A lone tryptophan, set beside a leucine on a helix and ringed by charged side chains, marks the site on the DUF7693 domain-containing protein where this 94-residue minibinder was modelled. All structures and outcomes here were computed, and experiments might tell a different story.

Target sequence: MTHRRSPNARDVYQCLRNVALGVHHLEVAARRDGGLIDVGIQGWQLTLALDTEGLAHCVRCQAPDGEQAGLEHWQRYGTNPADLLSLWERTQLERLLAP

Starting binder sequence: SSPVARNVRRLFKKLGVKNYSEESFKEMESVLSESFEAMDKQAAAGDTSLFDEFGLVEKALINGEDVGGIPISEENKKLIQKFVDAVKKVKALQ

Structure prediction before any mutation:
Amino acid sequence: MTHRRSPNARDVYQCLRNVALGVHHLEVAARRDGGLIDVGIQGWQLTLALDTEGLAHCVRCQAPDGEQAGLEHWQRYGTNPADLLSLWERTQLERLLAP
Amino acid sequence: SSPVARNVRRLFKKLGVKNYSEESFKEMESVLSESFEAMDKQAAAGDTSLFDEFGLVEKALINGEDVGGIPISEENKKLIQKFVDAVKKVKALQ
């Protein structure tokens, strides 16, 4: 039996960092009402929330192994994956998320 | 409005800066604009050193941690010191 755990904020941050650096490609799967964007990144599936100030937070994710996490999970630890992004990383991601 | 101004607002929020002058805001805009331009140029040449070093300093300053132990390459010292000085200046106004 393989031990599997829900992705923590750092796991999702590393996924986003790799996109910001250009190491991995980000594909937009859907743009939904309320500023929600569903993206795929090397087998990860993320829902990102954008507002008038840009990327606000990650709503939920599914890792390539199928494990999931979302706001309620990360709020327990007080940190969203998007909060770990540097200003430059966030800027690169926002450039890629623009229509 | 502008991407640089947005980044200054984000930085000030994370630093807990609630009061700032137009002059101090524009000073930070200038520092971030210069820094991001340099990061973009280095990254295009396959060099991530400024991005890595600036990011460590940014995180330490946001967390209220000492930046003196962070190794900074010689080529990046002047720009990173400008950033550190600008942050210290706005925090002193609080």
């Amino acid at each position: 039996m393989t031990h599997r755990r829900s992705p923590n904020a750092r796991d999702v941050y590393q996924c986003l960092r790799n996109v910001a650096l250009g190491v991995h490609h980000l594909e937009v799967a859907a743009r939904r009402d309320g500023g929600l964007i569903d993206v795929g990144i090397q087998g990860w599936q993320l829902t990102l929330a954008l507002d008038t100030e840009g990327l606000a937070h990650c709503v939920r994710c599914q890792a390539p192994d199928g494990e999931q996490a979302g706001l309620e999970h990360w709020q327990r630890y007080g940190t969203n994956p998007a909060d770990l992004l540097s200003l430059w990383e966030r800027t690169q991601l926002e450039r890629l998320l623009a229509p | 409005s502008s991407p640089v101004a947005r980044n200054v607002r984000r930085l000030f929020k994370k630093l807990g800066v609630k009061n700032y002058s137009e002059e101090s805001f524009k000073e930070m805009e200038s520092v971030l604009s210069e820094s991001f331009e340099a990061m973009d140029k280095q990254a295009a040449a396959g060099d991530t050193s400024l991005f890595d070093e600036f990011g460590l300093v940014e995180k330490a300053l946001i967390n209220g941690e000492d930046v003196g132990g962070i190794p900074i390459s010689e080529e990046n010292k002047k720009l990173i010191q400008k950033f550190v000085d600008a942050v210290k200046k706005v925090k002193a106004l609080q």

That pair was the target's W88 and L87, and three binder helices gathered around it. Helix 1 ran past target E53, R90 and E94, helix 2 lay over W88 and T91, and helix 3 reached S86, R17 and L21. Each step made substitutions in the working design, the best variant up to that point, and was compared with it. Substitutions always refer to the binder.

## Step 1: E58Q

E58Q replaced a helix 3 glutamate that rested against target S86 and L87 and hydrogen-bonded to the L87 backbone. With it applied, predicted binding was reduced, and the starting design stayed. The variant could not be placed reliably on the target, so its contacts offered no explanation, though a carboxylate generally accepts a backbone hydrogen bond more strongly than an amide does.

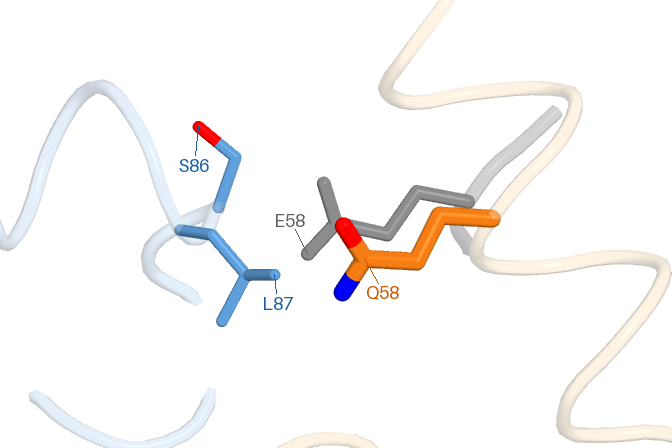
E58Q beside target S86 and L87, with the old side chain in gray, the new one in orange and target residues in blue. The close-ups each come from a single predicted structure, whose polar contacts are dashed; the discussion ignores those that don't recur across predictions.

## Step 2: F36Y, F51V, E58L

F36Y changed a helix 2 ring lying over target L87, W88 and T91, and F51V a helix 3 ring among R17, L21, W88 and E89, while E58L replaced the backbone-binding glutamate. The direction of predicted binding was downward, and the set was dropped.

Y36 no longer met target L87, V51 reached only W88, and L58 touched L87 without a hydrogen bond. Thinner packing and the missing bond were both plausible causes, but could not be separated.

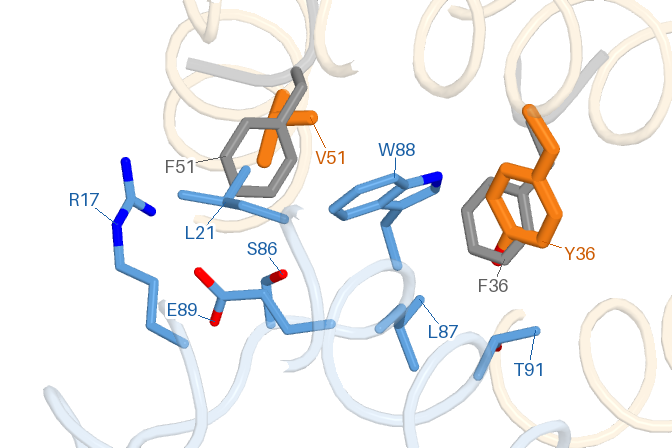
F36Y and F51V among target R17, L21, L87, W88, E89 and T91.

## Step 3: K14R

K14R exchanged a helix 1 lysine that sat near the like charge of target R90. Computed affinity did not move appreciably, and lysine stayed. The arginine only brushed target D83 and L85, apparently too lightly to matter.

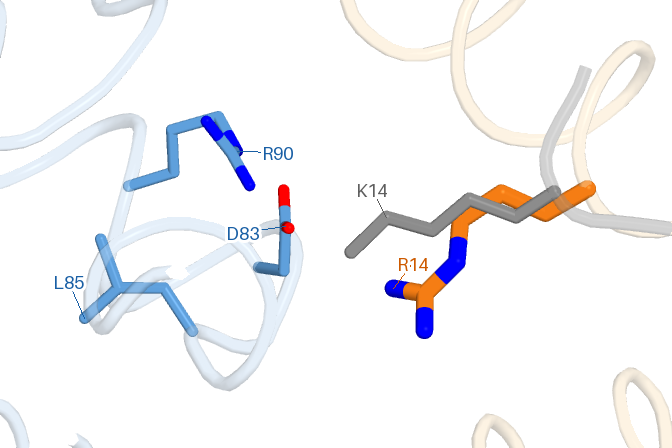
K14R near target D83, L85 and R90.

## Step 4: N7A

N7A shortened a helix 1 asparagine that hydrogen-bonded to target T91. It made for a far tighter binder in the prediction, and this became the working design.

The alanine just grazed target L87 and T91, and binder L32 lost its contact with L87, so added contacts did not explain the gain. Alanine suits a helix better than asparagine does, and it may also have spared the cost of stripping water from an amide in a close-fitting spot.

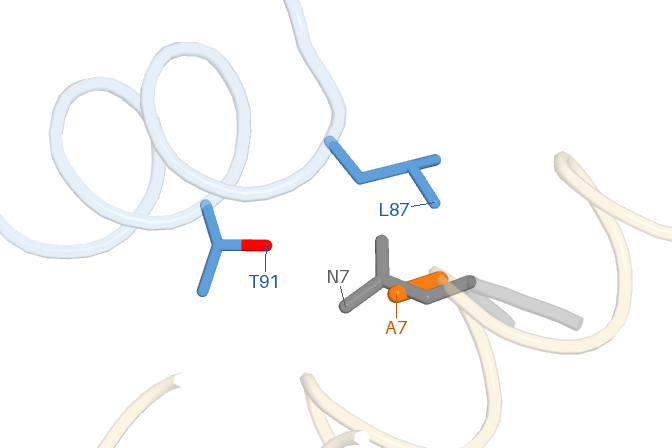
N7A opposite target L87 and T91.

## Step 5: K13R

K13R altered a helix 1 lysine with no lasting contact with the target. With it applied, modelled binding was maintained, and the working design stood. Arginine found no partner either, as one might expect of a conservative exchange outside the interface.

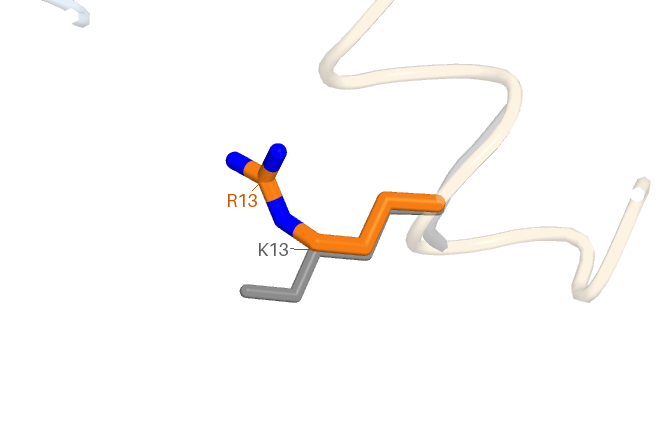
K13R, with no target residue near enough to draw.

## Step 6: P3L, N19D, D52Y

P3L replaced a helix 1 proline that skimmed target T91, N19D changed a loop residue clear of the target, and D52Y replaced a helix 3 aspartate salt-bridged to target R17. Predicted binding went upward, and all three were carried forward.

L3 settled against target T91 and R95, and binder R6 gained a contact with target G54. Neither D19 nor Y52 engaged the target steadily, so the R17 bridge was dispensable in this combination. The leucine's packing was the most visible addition, but this step alone could not assign credit.

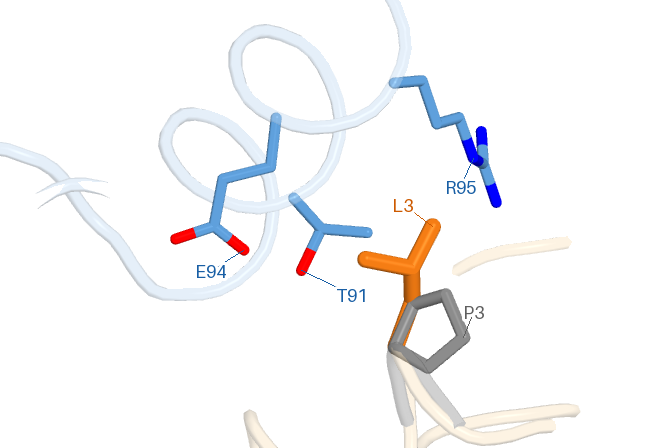
P3L alongside target T91, E94 and R95.

## Step 7: A7W

A7W put the largest side chain where alanine had lightly touched target L87 and T91. Computed affinity moved sharply downward, and alanine was kept.

The indole lay against target W88 and T91, but binder D40 lost its hydrogen bond to W88, and binder F36 traded target L87 for Q92. The bulk probably displaced helix 2. Since alanine outranked both asparagine and tryptophan, this position seemed to need something small.

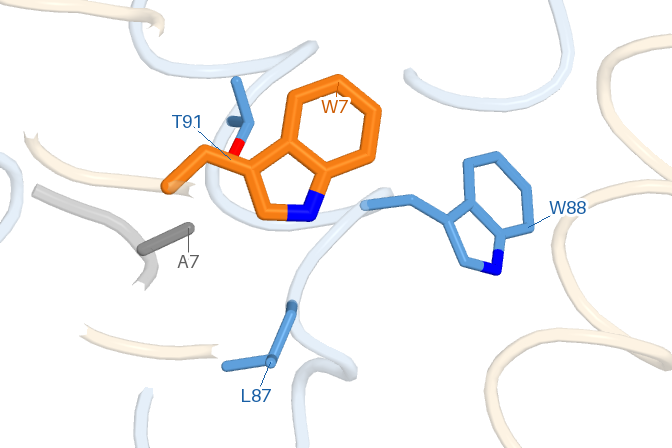
A7W beside target L87, W88 and T91.

## Step 8: K13R

K13R came up again in the updated working design, where the lysine still had no regular partner on the target. The binder was predicted to be neither tighter nor looser, and lysine remained. Once more the arginine stayed out of the interface.

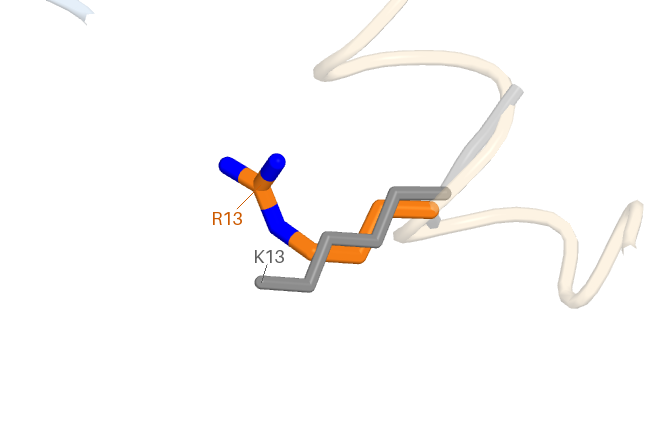
K13R in the updated design, with no target residue within drawing range.

## Step 9: L3P

L3P restored proline in place of the leucine lying against target T91 and R95. With it applied, predicted binding was essentially maintained, and the working design kept leucine.

Proline barely reached target T91, and the contact between binder R6 and target G54 disappeared. Those contacts were evidently worth little, which cautioned against crediting leucine alone for step 6. N19D, D52Y or the combination may have mattered, in ways the contacts did not reveal.

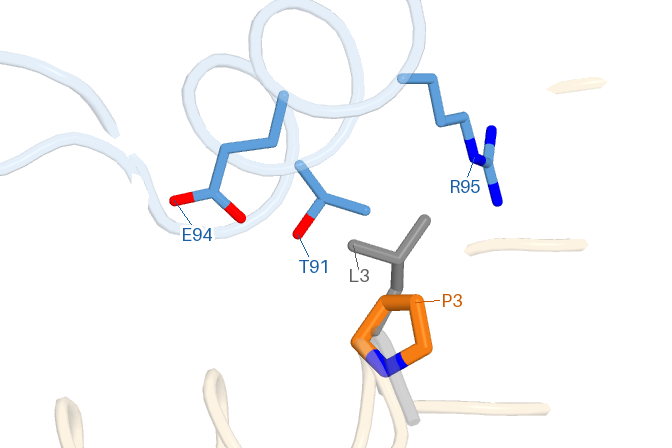
L3P near target T91, E94 and R95.

## Step 10: D40N

D40N neutralized a helix 2 aspartate that hydrogen-bonded to target W88 and formed a salt bridge with R95. Predicted binding showed no clear shift, and aspartate stayed. Asparagine kept the hydrogen bond and gave up the bridge, suggesting that the charge pair added little, as is common where water competes for both partners.

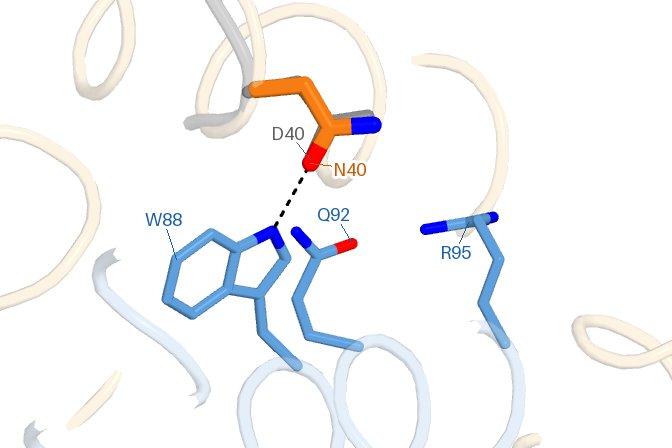
D40N with target W88, Q92 and R95.

## Step 11: R6S, R9G, K14R

R6S removed an arginine that touched target E53 and G54, bonded to the E53 backbone and paired with E94. R9G removed another, salt-bridged to target E53, and K14R again changed the lysine near target R90. Computed affinity fell steeply, and none was kept.

S6 scarcely reached target E53, G9 made no stable contact, and R14 remained near R90. Since K14R had been neutral earlier, the loss probably came from stripping two arginines from the target's acidic patch, from glycine loosening helix 1, or both.

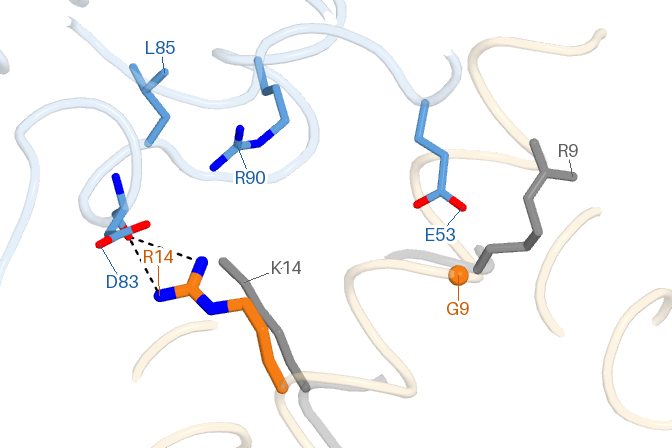
K14R and R9G with target E53, D83, L85 and R90.

## Step 12: M39E

M39E put an acid in place of the helix 2 methionine resting on target W88. The prediction was a far looser binder, and methionine was retained.

Glutamate still lay against target W88, but binder A43 lost that ring and binder R10 lost target L87. Holding a carboxylate against an indole likely carried a desolvation cost that the flexible, nonpolar methionine avoided.

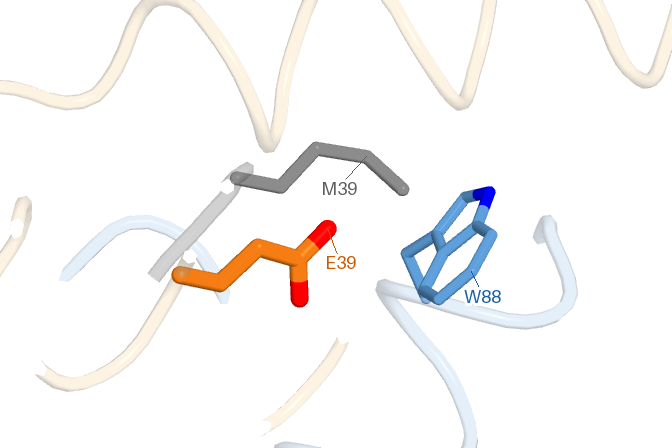
M39E against target W88.

## Step 13: R6I, L11F, F51Y

R6I replaced the arginine spanning target E53, G54 and E94, L11F enlarged a helix 1 leucine touching target L87, and F51Y added a hydroxyl to the ring among target R17, L21, W88 and E89. With these applied, modelled binding was maintained, and the working design was unchanged.

Y51 kept its packing and added hydrogen bonds to target R17 and E89, F11 still met L87, and I6 merely leaned on E53. Binder R10 gained a bond to the target's L55 backbone but lost L87 and its own bridge to E94. Gains and losses may have cancelled, so no single substitution could be called neutral.

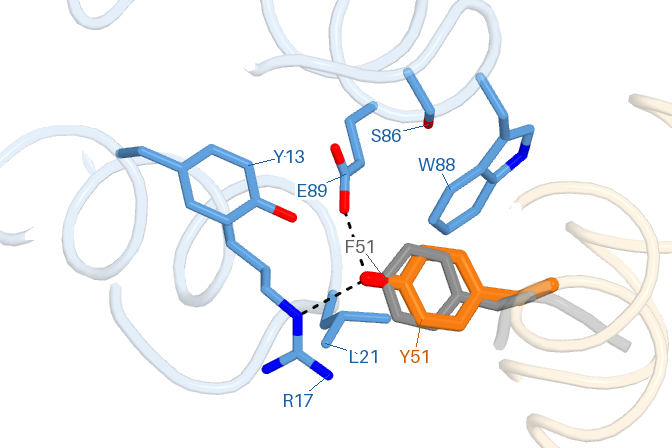
F51Y surrounded by target Y13, R17, L21, S86, W88 and E89.

## Step 14: L3T, D40Q, E58N

L3T changed the leucine against target T91 and R95, D40Q the aspartate holding target W88 and R95, and E58N the glutamate at target S86 and L87. Predicted binding went strongly downward, and the set was discarded.

T3 preserved the leucine's contacts, but Q40 and N58 made only glancing ones. The hydrogen bonds to target W88 and the L87 backbone were gone, along with the R95 bridge. Such bonds depend on reach, so lengthening one side chain and shortening the other was a plausible cause.

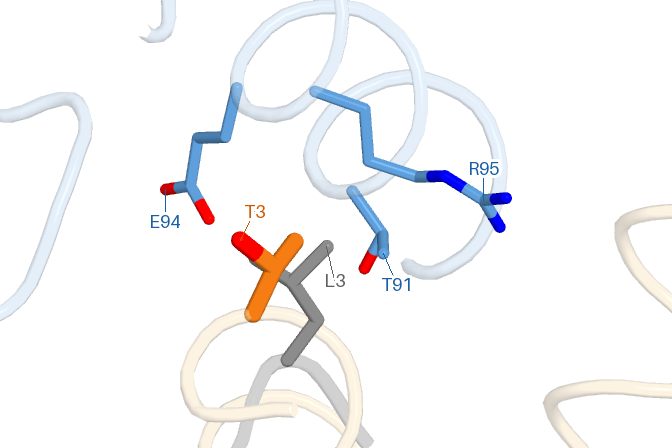
L3T next to target T91, E94 and R95.

## Step 15: F36L, A43R, E58M

F36L replaced the ring over target L87, W88 and T91, A43R a helix 2 alanine against W88, and E58M the glutamate bonded to the L87 backbone. Computed affinity moved downward, and the working design held.

L36 lost target L87, R43 reached G22 but came near the positive R95, and M58 lay against L87 and W88 without the backbone bond. Binder D40 also lost its bond to W88. Poorer packing, repulsion and missing hydrogen bonds could each have contributed.

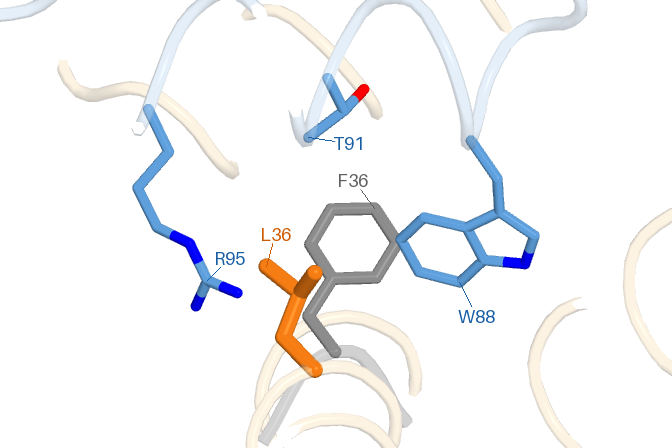
F36L with target W88, T91 and R95, the old binder overlaid on the new pose.

## Step 16: L3M, R10H, L11Q

L3M changed the leucine at target T91 and R95, and L11Q the one at target L87. R10H replaced a binder arginine that lay along target L87 and R90, bonded to the E53 backbone and paired with E94. The binder was predicted to be much looser, and all three were left behind.

M3 and Q11 kept their neighbours, while H10 hydrogen-bonded to target R90 but lost E53 and E94. Histidine probably lacked the reach and charge to link them, and a polar glutamine against L87 may have added to the cost.

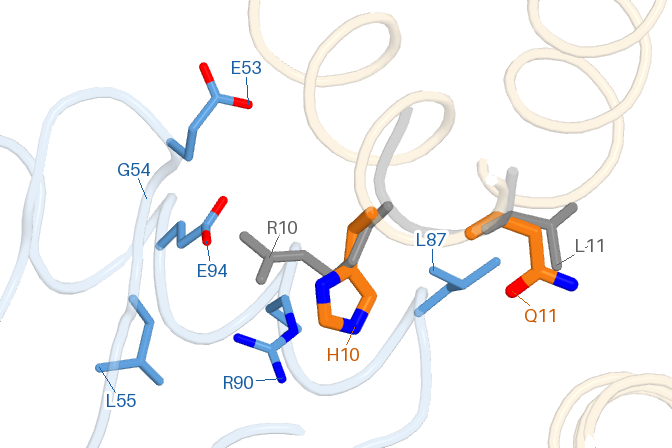
R10H and L11Q facing target E53, G54, L55, L87, R90 and E94.

## Step 17: R10E, K14W, M39I

R10E reversed the charge of the arginine linking target E53 and E94, K14W replaced the lysine near target R90, and M39I the methionine on target W88. With these applied, predicted binding was greatly reduced, and none was adopted.

E10 formed a salt bridge with target R90 but lost E53 and E94, W14 found no steady partner, and I39 still touched W88. Relieving the apparent repulsion at R90 seemingly could not repay the lost arginine contacts, although the other two substitutions may have shared the blame.

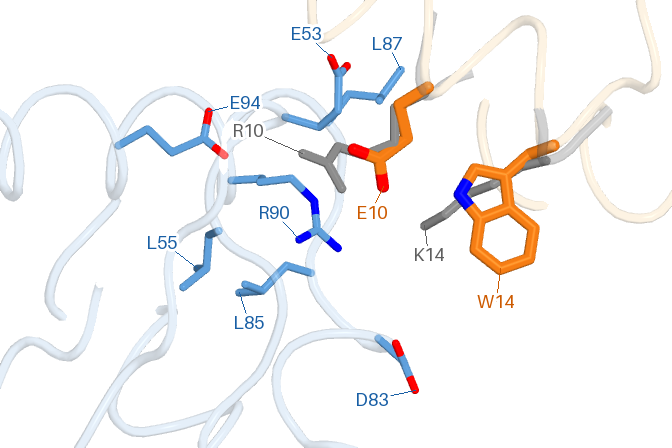
R10E and K14W with target E53, D83, L87, R90 and E94.

## The resulting design

The best design overall came from step 6. It carried P3L, N7A, N19D and D52Y, ranked far above the start in predicted binding, and had a confidently modelled interface.

Final binder sequence: SSLVARAVRRLFKKLGVKDYSEESFKEMESVLSESFEAMDKQAAAGDTSLFYEFGLVEKALINGEDVGGIPISEENKKLIQKFVDAVKKVKALQ

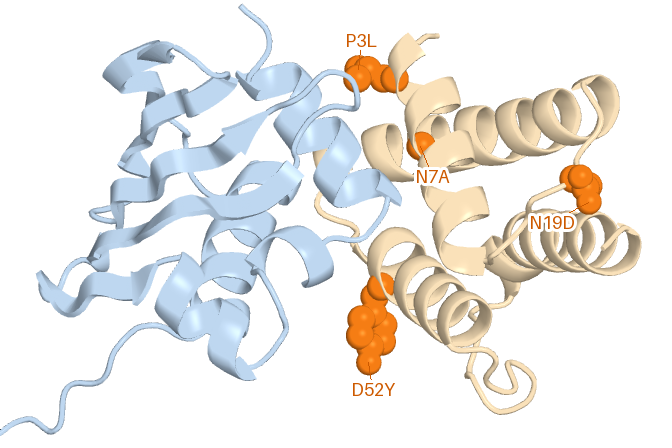
The final complex, with the target in pale blue, the binder in pale orange and side chains that differ from the start as orange spheres.

## What this target wanted

The predictions favored a nonpolar cover for target L87 and W88, supplied by binder L11, F36, M39, A43 and F51, with a small residue at position 7 opposite target T91. Alanine there was the one large gain traced to a single substitution.

Around that cover, they favored polar side chains of suitable reach. Binder position 58 did best as glutamate bonded to the target's L87 backbone, and position 40 as aspartate or asparagine bonded to W88. Arginines at binder positions 6, 9 and 10 served the acidic patch of target E53 and E94, although that evidence came from combined substitutions, and R6 was replaceable in one set. Positions 3, 13 and 14 tolerated the single exchanges tried.

The predictions argued against bulk at binder position 7, an acid at 39 and any tested replacement of E58. Less directly, they argued against giving up binder R10, even for a new bond to target R90.